Researcher: The target is a bacterial DUF736 domain-containing protein.

Target sequence: MPVIGTFSAVNNGYAGIFHTLSTNAPIRFLANDRKETESAPDFRIVHGNTEIGAAWRKTRKGSEQTYLRVRIDDPSWPQPIWAILLEATEDDVVRLIWRRDKPEGA

Starting minibinder: MDPRLEKVLEKIREKYGEEFAQAARRAARVLVEAMKQGNLTLDQAYATGYNVIMFPFPDDNEDAIQAYKDFMDGFVKYLLEEQRKKNQ

Structure prediction before any mutation:
Amino acid sequence: MPVIGTFSAVNNGYAGIFHTLSTNAPIRFLANDRKETESAPDFRIVHGNTEIGAAWRKTRKGSEQTYLRVRIDDPSWPQPIWAILLEATEDDVVRLIWRRDKPEGA
Amino acid sequence: MDPRLEKVLEKIREKYGEEFAQAARRAARVLVEAMKQGNLTLDQAYATGYNVIMFPFPDDNEDAIQAYKDFMDGFVKYLLEEQRKKNQ
Repeated sequence: MPVIGTFSAVNNGYAGIFHTLSTNAPIRFLANDRKETESAPDFRIVHGNTEIGAAWRKTRKGSEQTYLRVRIDDPSWPQPIWAILLEATEDDVVRLIWRRDKPEGA
Repeated sequence: MDPRLEKVLEKIREKYGEEFAQAARRAARVLVEAMKQGNLTLDQAYATGYNVIMFPFPDDNEDAIQAYKDFMDGFVKYLLEEQRKKNQ
């Protein structure tokens, strides 16, 4: 249920560390300048030269505040993770925030 | 509850509606109690706020996520102000 990554805004995206109990890896969010469709992600997420996920900027009509909806995947995982990326207003830390999915039919 | 937090909650009710304001109020109660126990970090506040606010909603409910973001912007400001007072 934790913050699973911490990032800084950089030119054309974000850079930081994806950190879970078992993983501590530098990753980057790279702006996708060549969107071909409205549903295409706004960012590609990479570890080194390997694309590991994507992110979509979400805005609400009438709001100036946004967040990113983030998908990251690894072949060794049972399923992708979904998280949100939030820009802080007070400490300049951009946080990747995750929770365990609710059980189906619970 | 502190008037600063009550103002944050009222803005959420106005923008998103009563059900999201009630979720944010539950998060405020949990987080204020955690402050009383000491050692509440910003990361802990963000994680706790997310879990409490999003509990009754699907992960892709955009209004819930936006309400969460607005709540945390207000709560973190309040938290940091209170921590400064304790360090004086």

Modeller: Every structure and binding outcome here is computed, and none is measured.

Researcher: Binder Met54, in helix 3, makes a backbone hydrogen bond to target Arg99, and Leu80, in helix 4, rests on target Glu90. What does Met54His + Leu80Lys do to complex formation?

Modeller: It is predicted to be strongly disfavoured, with no reliable pose. Both swaps make hydrophobic side chains polar, which may cost packing.

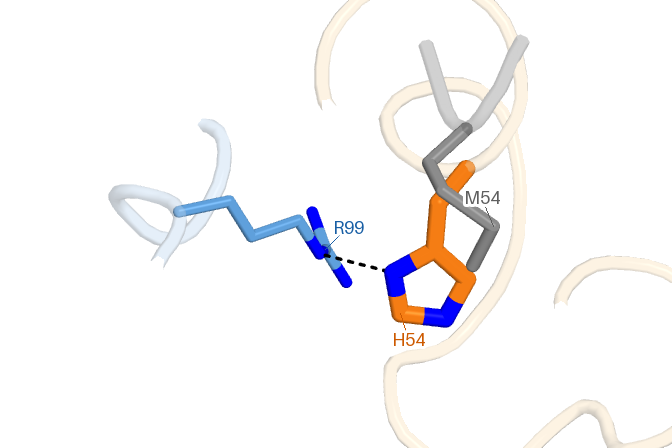
Met54His near target Arg99, with the old side chain gray, the new one orange and target residues blue. Throughout, dashed lines are the polar contacts of just the one model drawn; only those that persist from model to model count as bonds in the text.

Researcher: In helix 3, Leu42 meets target Asp91 and Ala47 meets target Pro2. Would Leu42Ile + Ala47Asn bind weaker or stronger?

Modeller: Much weaker, most likely. No dependable complex emerges. Asparagine may crowd the proline, but the swaps can't be separated.

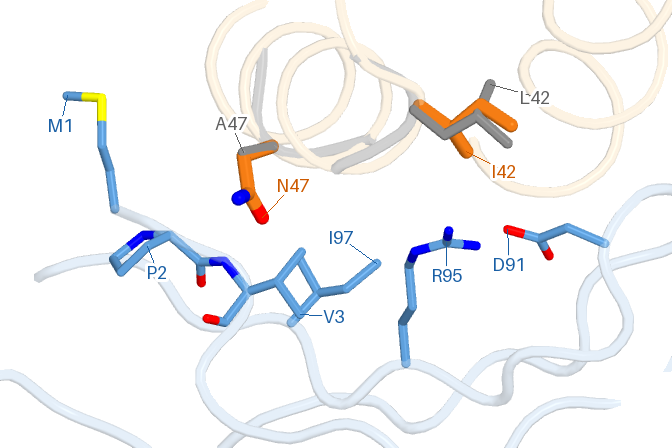
Leu42Ile + Ala47Asn, overlaid on the earlier pose, near target Pro2 and Asp91.

Researcher: Tyr68, in helix 4, lies against target Ile84, Leu86 and Ile97. What's the verdict on Tyr68Trp?

Modeller: Unfavorable: far weaker predicted binding and no settled pose. Tryptophan's double ring is probably too large for this hydrophobic strand surface.

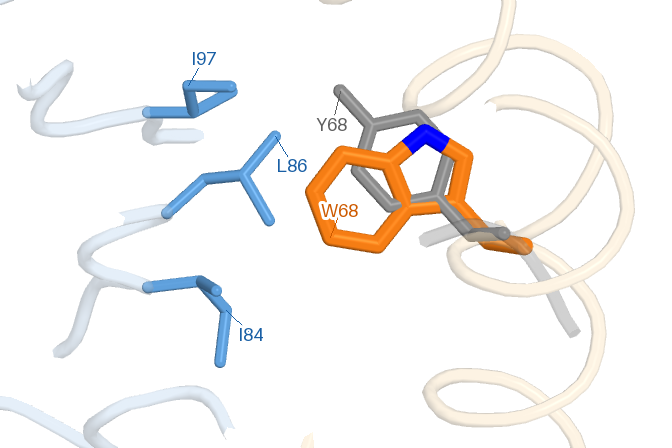
Tyr68Trp near target Ile84, Leu86 and Ile97.

Researcher: Asp43, in helix 3, touches target Val3 and salt-bridges target Arg95, while loop residue Phe57 makes backbone hydrogen bonds to target Arg99 and Lys102. Predict the outcome of Asp43Glu + Phe57Tyr.

Modeller: Complex formation is predicted to suffer badly, leaving the binder's placement uncertain. Both swaps are conservative, and the contacts don't explain it.

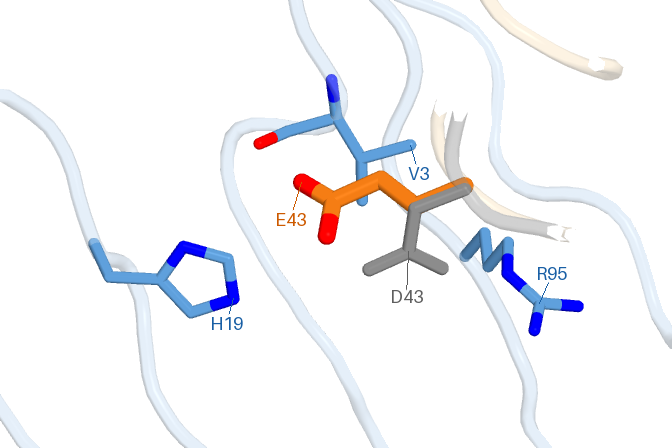
Asp43Glu, overlaid on the earlier pose, near target Val3 and Arg95.

Researcher: Tyr16, in helix 1, leans on target Arg60, and Ala47 on target Pro2. Is Tyr16Met + Ala47Leu weaker or stronger?

Modeller: Far weaker, most likely, without a trustworthy pose. A larger residue at 47 is again a suspect, though losing the ring at 16 could contribute.

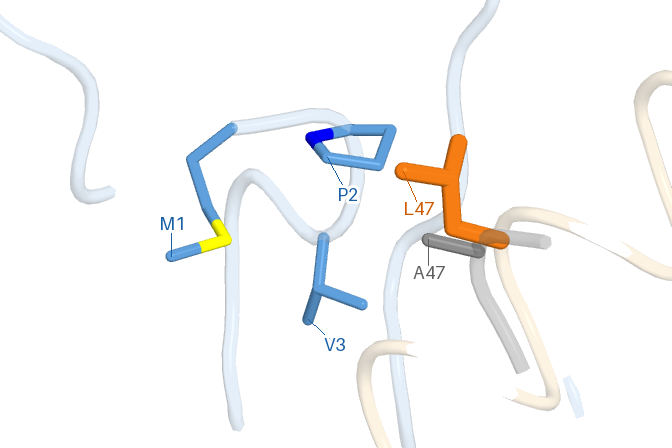
Ala47Leu near target Met1, Pro2 and Val3.

Researcher: Lys15, in helix 1, grazes target Arg60, and Tyr68 covers the hydrophobic patch. Your verdict on Lys15Tyr + Tyr68Phe?

Modeller: Indifferent: no real predicted change, so the starting sequence remains the working design. Phe68 keeps the same partners, suggesting the hydroxyl is dispensable. Tyr15 lies against Arg60, which loses its salt bridge to binder Asp63.

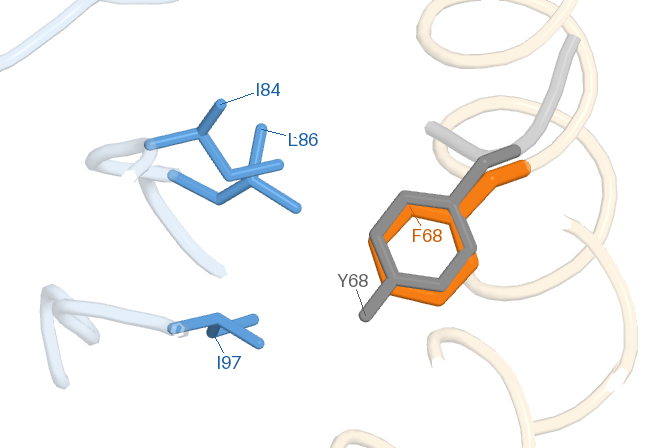
Tyr68Phe near target Ile84, Leu86 and Ile97.

Researcher: Met54 bonds to target Arg99 through the backbone. How does Met54Asp alone affect complex formation?

Modeller: It is predicted to be heavily disfavoured, with no credible pose. Despite the nearby arginine, a short, charged side chain probably can't replace methionine's packing or support the helix as well.

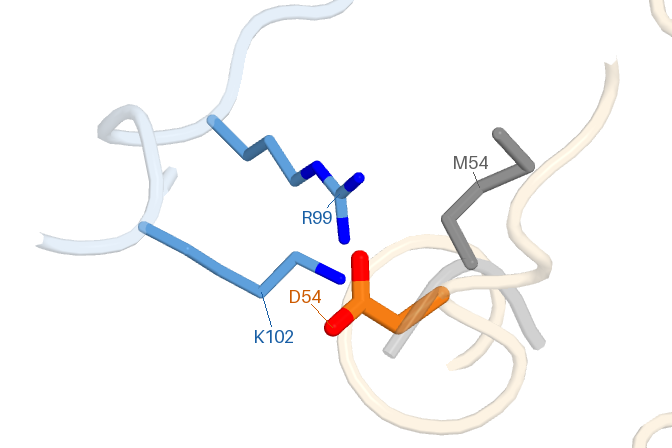
Met54Asp, overlaid on the earlier pose, near target Arg99 and Lys102.

Researcher: In helix 4, Asp70 brushes target Gln65 and Asp73 hydrogen-bonds to it. Would Asp70His + Asp73His weaken or strengthen binding?

Modeller: Weaken it greatly, most likely. The binder finds no clear placement. Losing two negative charges near an arginine-rich surface may matter.

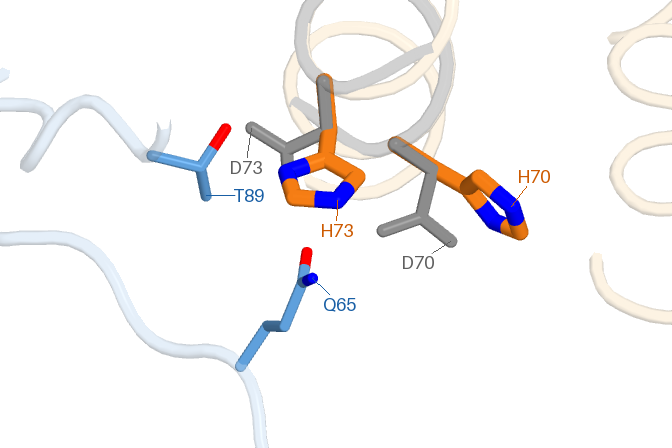
Asp70His + Asp73His, overlaid on the earlier pose, near target Gln65 and Thr89.

Researcher: Leu42 contacts target Asp91, and Phe55, in helix 3, makes a backbone hydrogen bond to target Lys102. What's the verdict on Leu42Val + Phe55Arg?

Modeller: Favorable: stronger predicted binding, making this the working design. Val42 only skims target Asp91 and Arg95, and Arg55 skims target Arg99. Binder Asp73 gains target Thr89, while Leu80 slips off target Glu90. These contacts don't explain the gain.

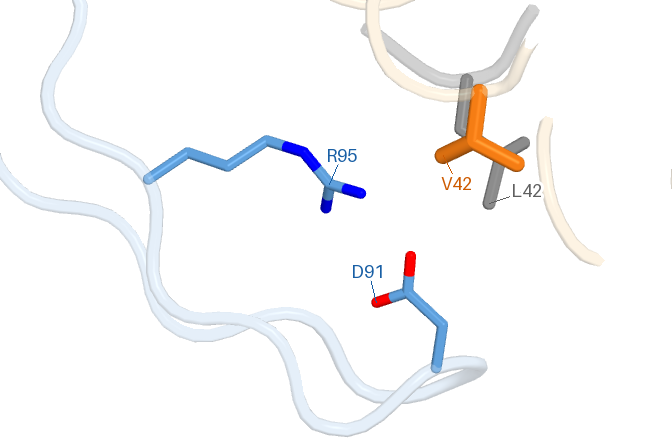
Leu42Val near target Asp91 and Arg95.

Researcher: Met54 has its backbone bond to target Arg99, and Lys77, in helix 4, touches target Glu90. What do you predict for Met54Trp + Lys77Tyr?

Modeller: Complex formation should be strongly disfavoured, and the pose is unresolved. Tryptophan may fit poorly where flexible methionine sat, or the charge near Glu90 may be missed.

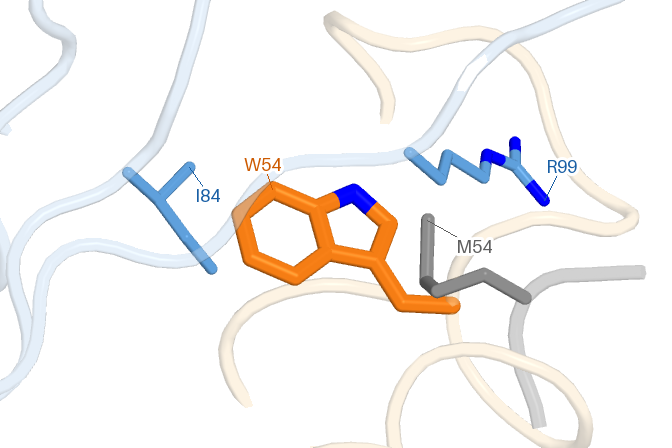
Met54Trp, overlaid on the earlier pose, near target Ile84 and Arg99.

Researcher: Tyr16 touches target Arg60, and Gln66, in helix 4, touches target Arg60 and Tyr67. Is Tyr16Asp + Gln66Trp weaker or stronger?

Modeller: Stronger, most likely, and it becomes the working design. Asp16 salt-bridges Arg60 as binder Asp63 lets go. Trp66 spreads across target Thr59, Arg60, Gln65, Thr66 and Tyr67, and binder Tyr46 gains a hydrogen bond to target Thr89. Charge pairing and the broad ring could both help.

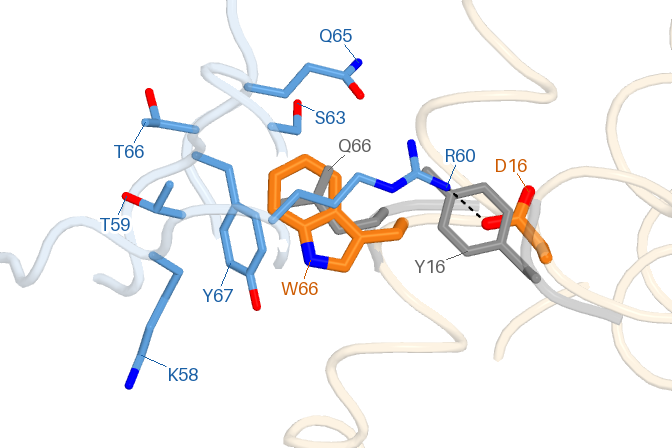
Tyr16Asp + Gln66Trp near target Thr59, Arg60, Gln65, Thr66 and Tyr67.

Researcher: Besides that bond, Tyr46, in helix 3, lies on target Arg95 and Ile97. Ile65, in helix 4, meets target Tyr67 and Ile84. Your verdict on Tyr46Gln + Ile65Met?

Modeller: Unfavorable: much weaker predicted binding. Met65 keeps its partners, but Gln46 loses Ile97. Binder Tyr50 comes off target Ile84 and Arg99, and Met54 loses its backbone bond. Helix 3 seems less well seated.

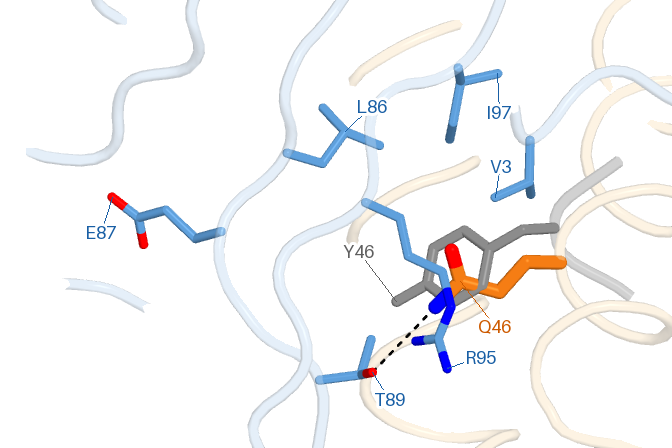
Tyr46Gln near target Thr89, Arg95 and Ile97.

Researcher: Loop residue Pro56 has no lasting target contact. What does Pro56Gly do to complex formation?

Modeller: It is predicted to leave it essentially unaffected, so we keep proline. Glycine makes no steady contact either, and the loop apparently tolerates extra flexibility.

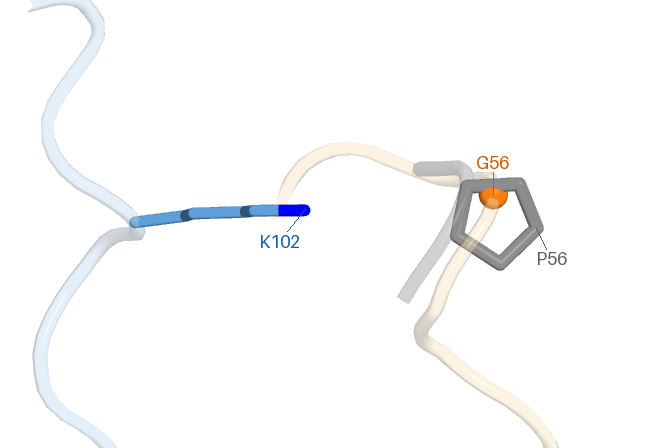
Pro56Gly near target Lys102.

Researcher: Asp73 now only grazes target Thr89. Would Asp73Val bind weaker or stronger?

Modeller: Probably neither, and it isn't kept. Valine grazes Thr89 too, so the charge seems unnecessary here. A new salt bridge from binder Arg84 to target Glu90 brings no evident benefit.

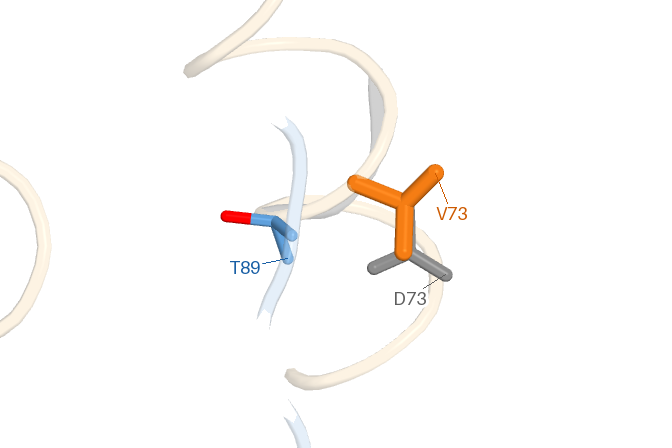
Asp73Val near target Thr89.

Researcher: With Ala47 against target Pro2 and Asp73 skimming target Thr89, what's the verdict on Ala47Leu + Asp73Tyr?

Modeller: Unfavorable: far weaker predicted binding. Both keep those contacts, but binder Tyr50 loses target Ile84 and Lys77 loses target Glu90. Every mutant enlarging 47 has fared badly, suggesting limited room, though none changed it alone.

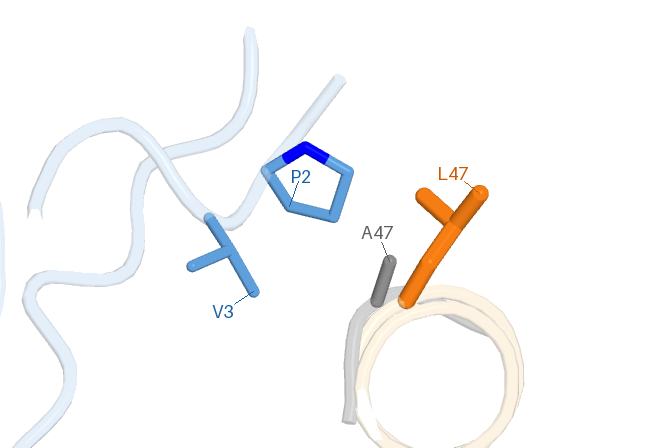
Ala47Leu near target Pro2 and Val3.

Researcher: Trp66 covers the target's Arg60 loop, and Tyr68 its Ile84 patch. Predict the outcome of Trp66Gln + Tyr68His.

Modeller: Complex formation is predicted to be sharply disfavoured, with no convincing pose. Glutamine was tolerated at 66 earlier, which casts suspicion on polar histidine facing hydrophobic residues.

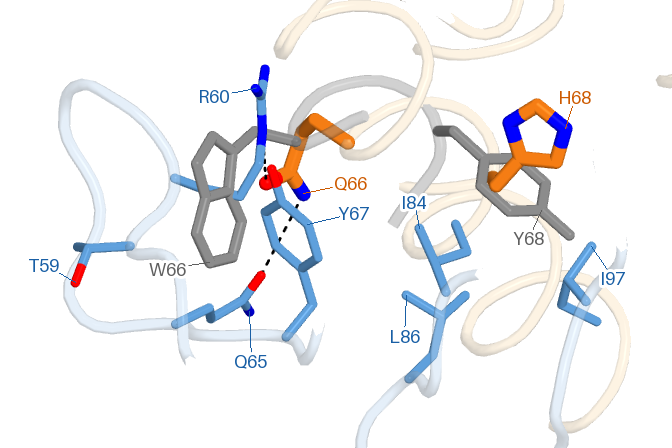
Trp66Gln + Tyr68His near target Arg60, Tyr67, Ile84, Leu86 and Ile97.

Researcher: Tyr46 contacts target Thr89, Arg95 and Ile97, and Met54 bonds to target Arg99. Is Tyr46Asp + Met54Glu weaker or stronger?

Modeller: Much weaker, most likely. Asp46 salt-bridges Arg95 and Glu54 salt-bridges Arg99, but the binder shifts. Its Asp43 loses the Arg95 bridge, Ala47 leaves target Pro2 and Tyr50 leaves target Ile84. New charge pairs apparently can't replace the original fit.

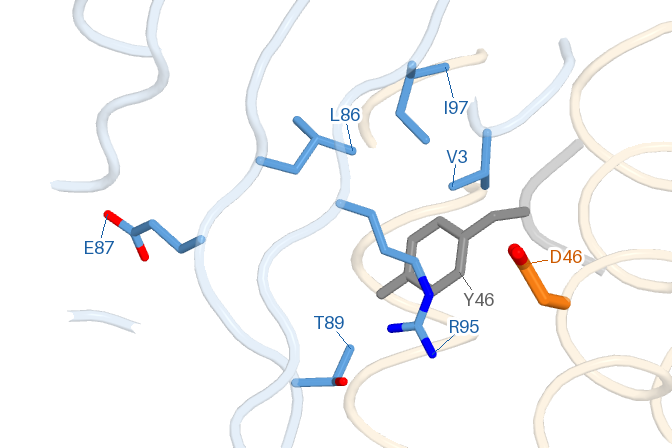
Tyr46Asp near target Thr89, Arg95 and Ile97.

Researcher: Lys15 sits near the like-charged target Arg60, and Asp43 contacts target Val3 and Arg95. Your verdict on Lys15Arg + Asp43Glu?

Modeller: Indifferent: similar predicted binding, so neither is adopted. Arg15 lies against Arg60, still charge against like charge. Glu43 loses Val3 but keeps the Arg95 salt bridge, so either acid seems to serve. That hints at Phe57Tyr as the earlier problem, albeit in a different background.

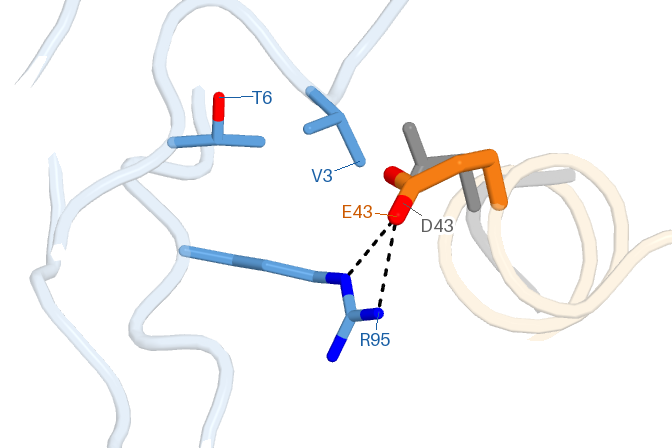
Asp43Glu near target Val3, Thr6 and Arg95.

Researcher: Leu80 is back against target Glu90. What does Leu80Phe do to complex formation?

Modeller: It is predicted to be favoured, and the swap is kept. Phe80 reaches target Glu90 and Asp91, its flat ring plausibly covering more of that loop. Binder Lys69 regains target Leu86 and Asp73 hydrogen-bonds to target Thr89, although Tyr46 loses Thr89 and Ile97.

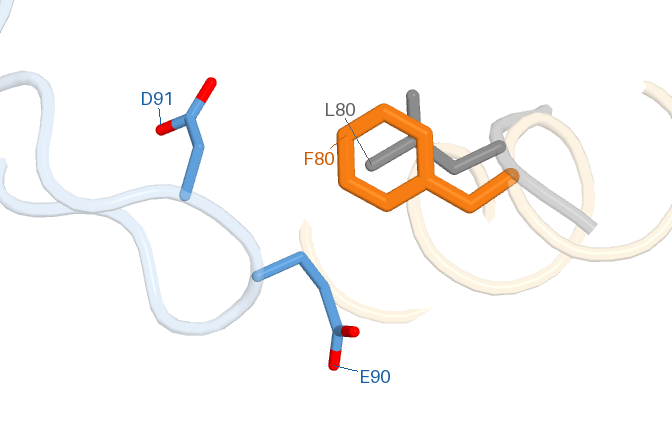
Leu80Phe near target Glu90 and Asp91.

Researcher: Which design is best overall?

Modeller: The one carrying Tyr16Asp + Leu42Val + Phe55Arg + Gln66Trp + Leu80Phe. It is predicted to bind far better than the start, with a confidently modelled interface.

Final sequence: MDPRLEKVLEKIREKDGEEFAQAARRAARVLVEAMKQGNLTVDQAYATGYNVIMRPFPDDNEDAIWAYKDFMDGFVKYLFEEQRKKNQ

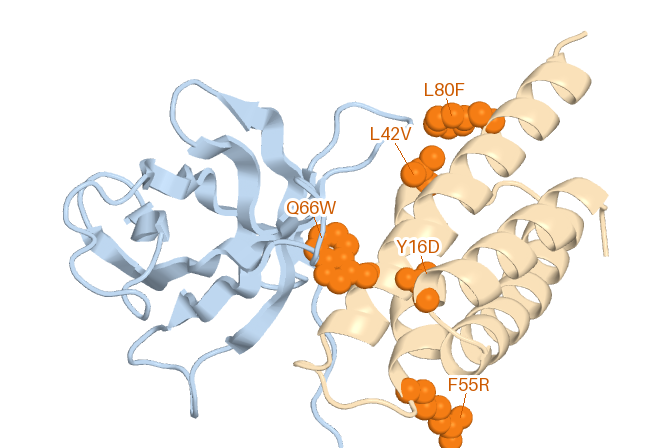
The final complex, with the target pale blue, the binder pale orange and changed side chains as orange spheres.

Researcher: What does this target want from a binder?

Modeller: The predictions favor covering target Ile84, Leu86 and Ile97 with binder Tyr50, Ile65 and a tyrosine or phenylalanine at 68. In helix 3, they favor an acid at 43 and tyrosine at 46 against target Arg95, and small alanine at 47 against target Pro2. Binder Met54 and Phe57 hold target Arg99 through backbone bonds, alongside Asp59's salt bridge.

At the edges, they favor phenylalanine at 80 and, as a pair, Asp16 and Trp66 around target Arg60. Positions 15, 56 and 73 allow some variation.

They argue against tryptophan at 68 and replacing Met54. Less certainly, since these swaps came in pairs, they discourage enlarging 47, putting histidine at 68 and giving up the ring at 46, even for a salt bridge.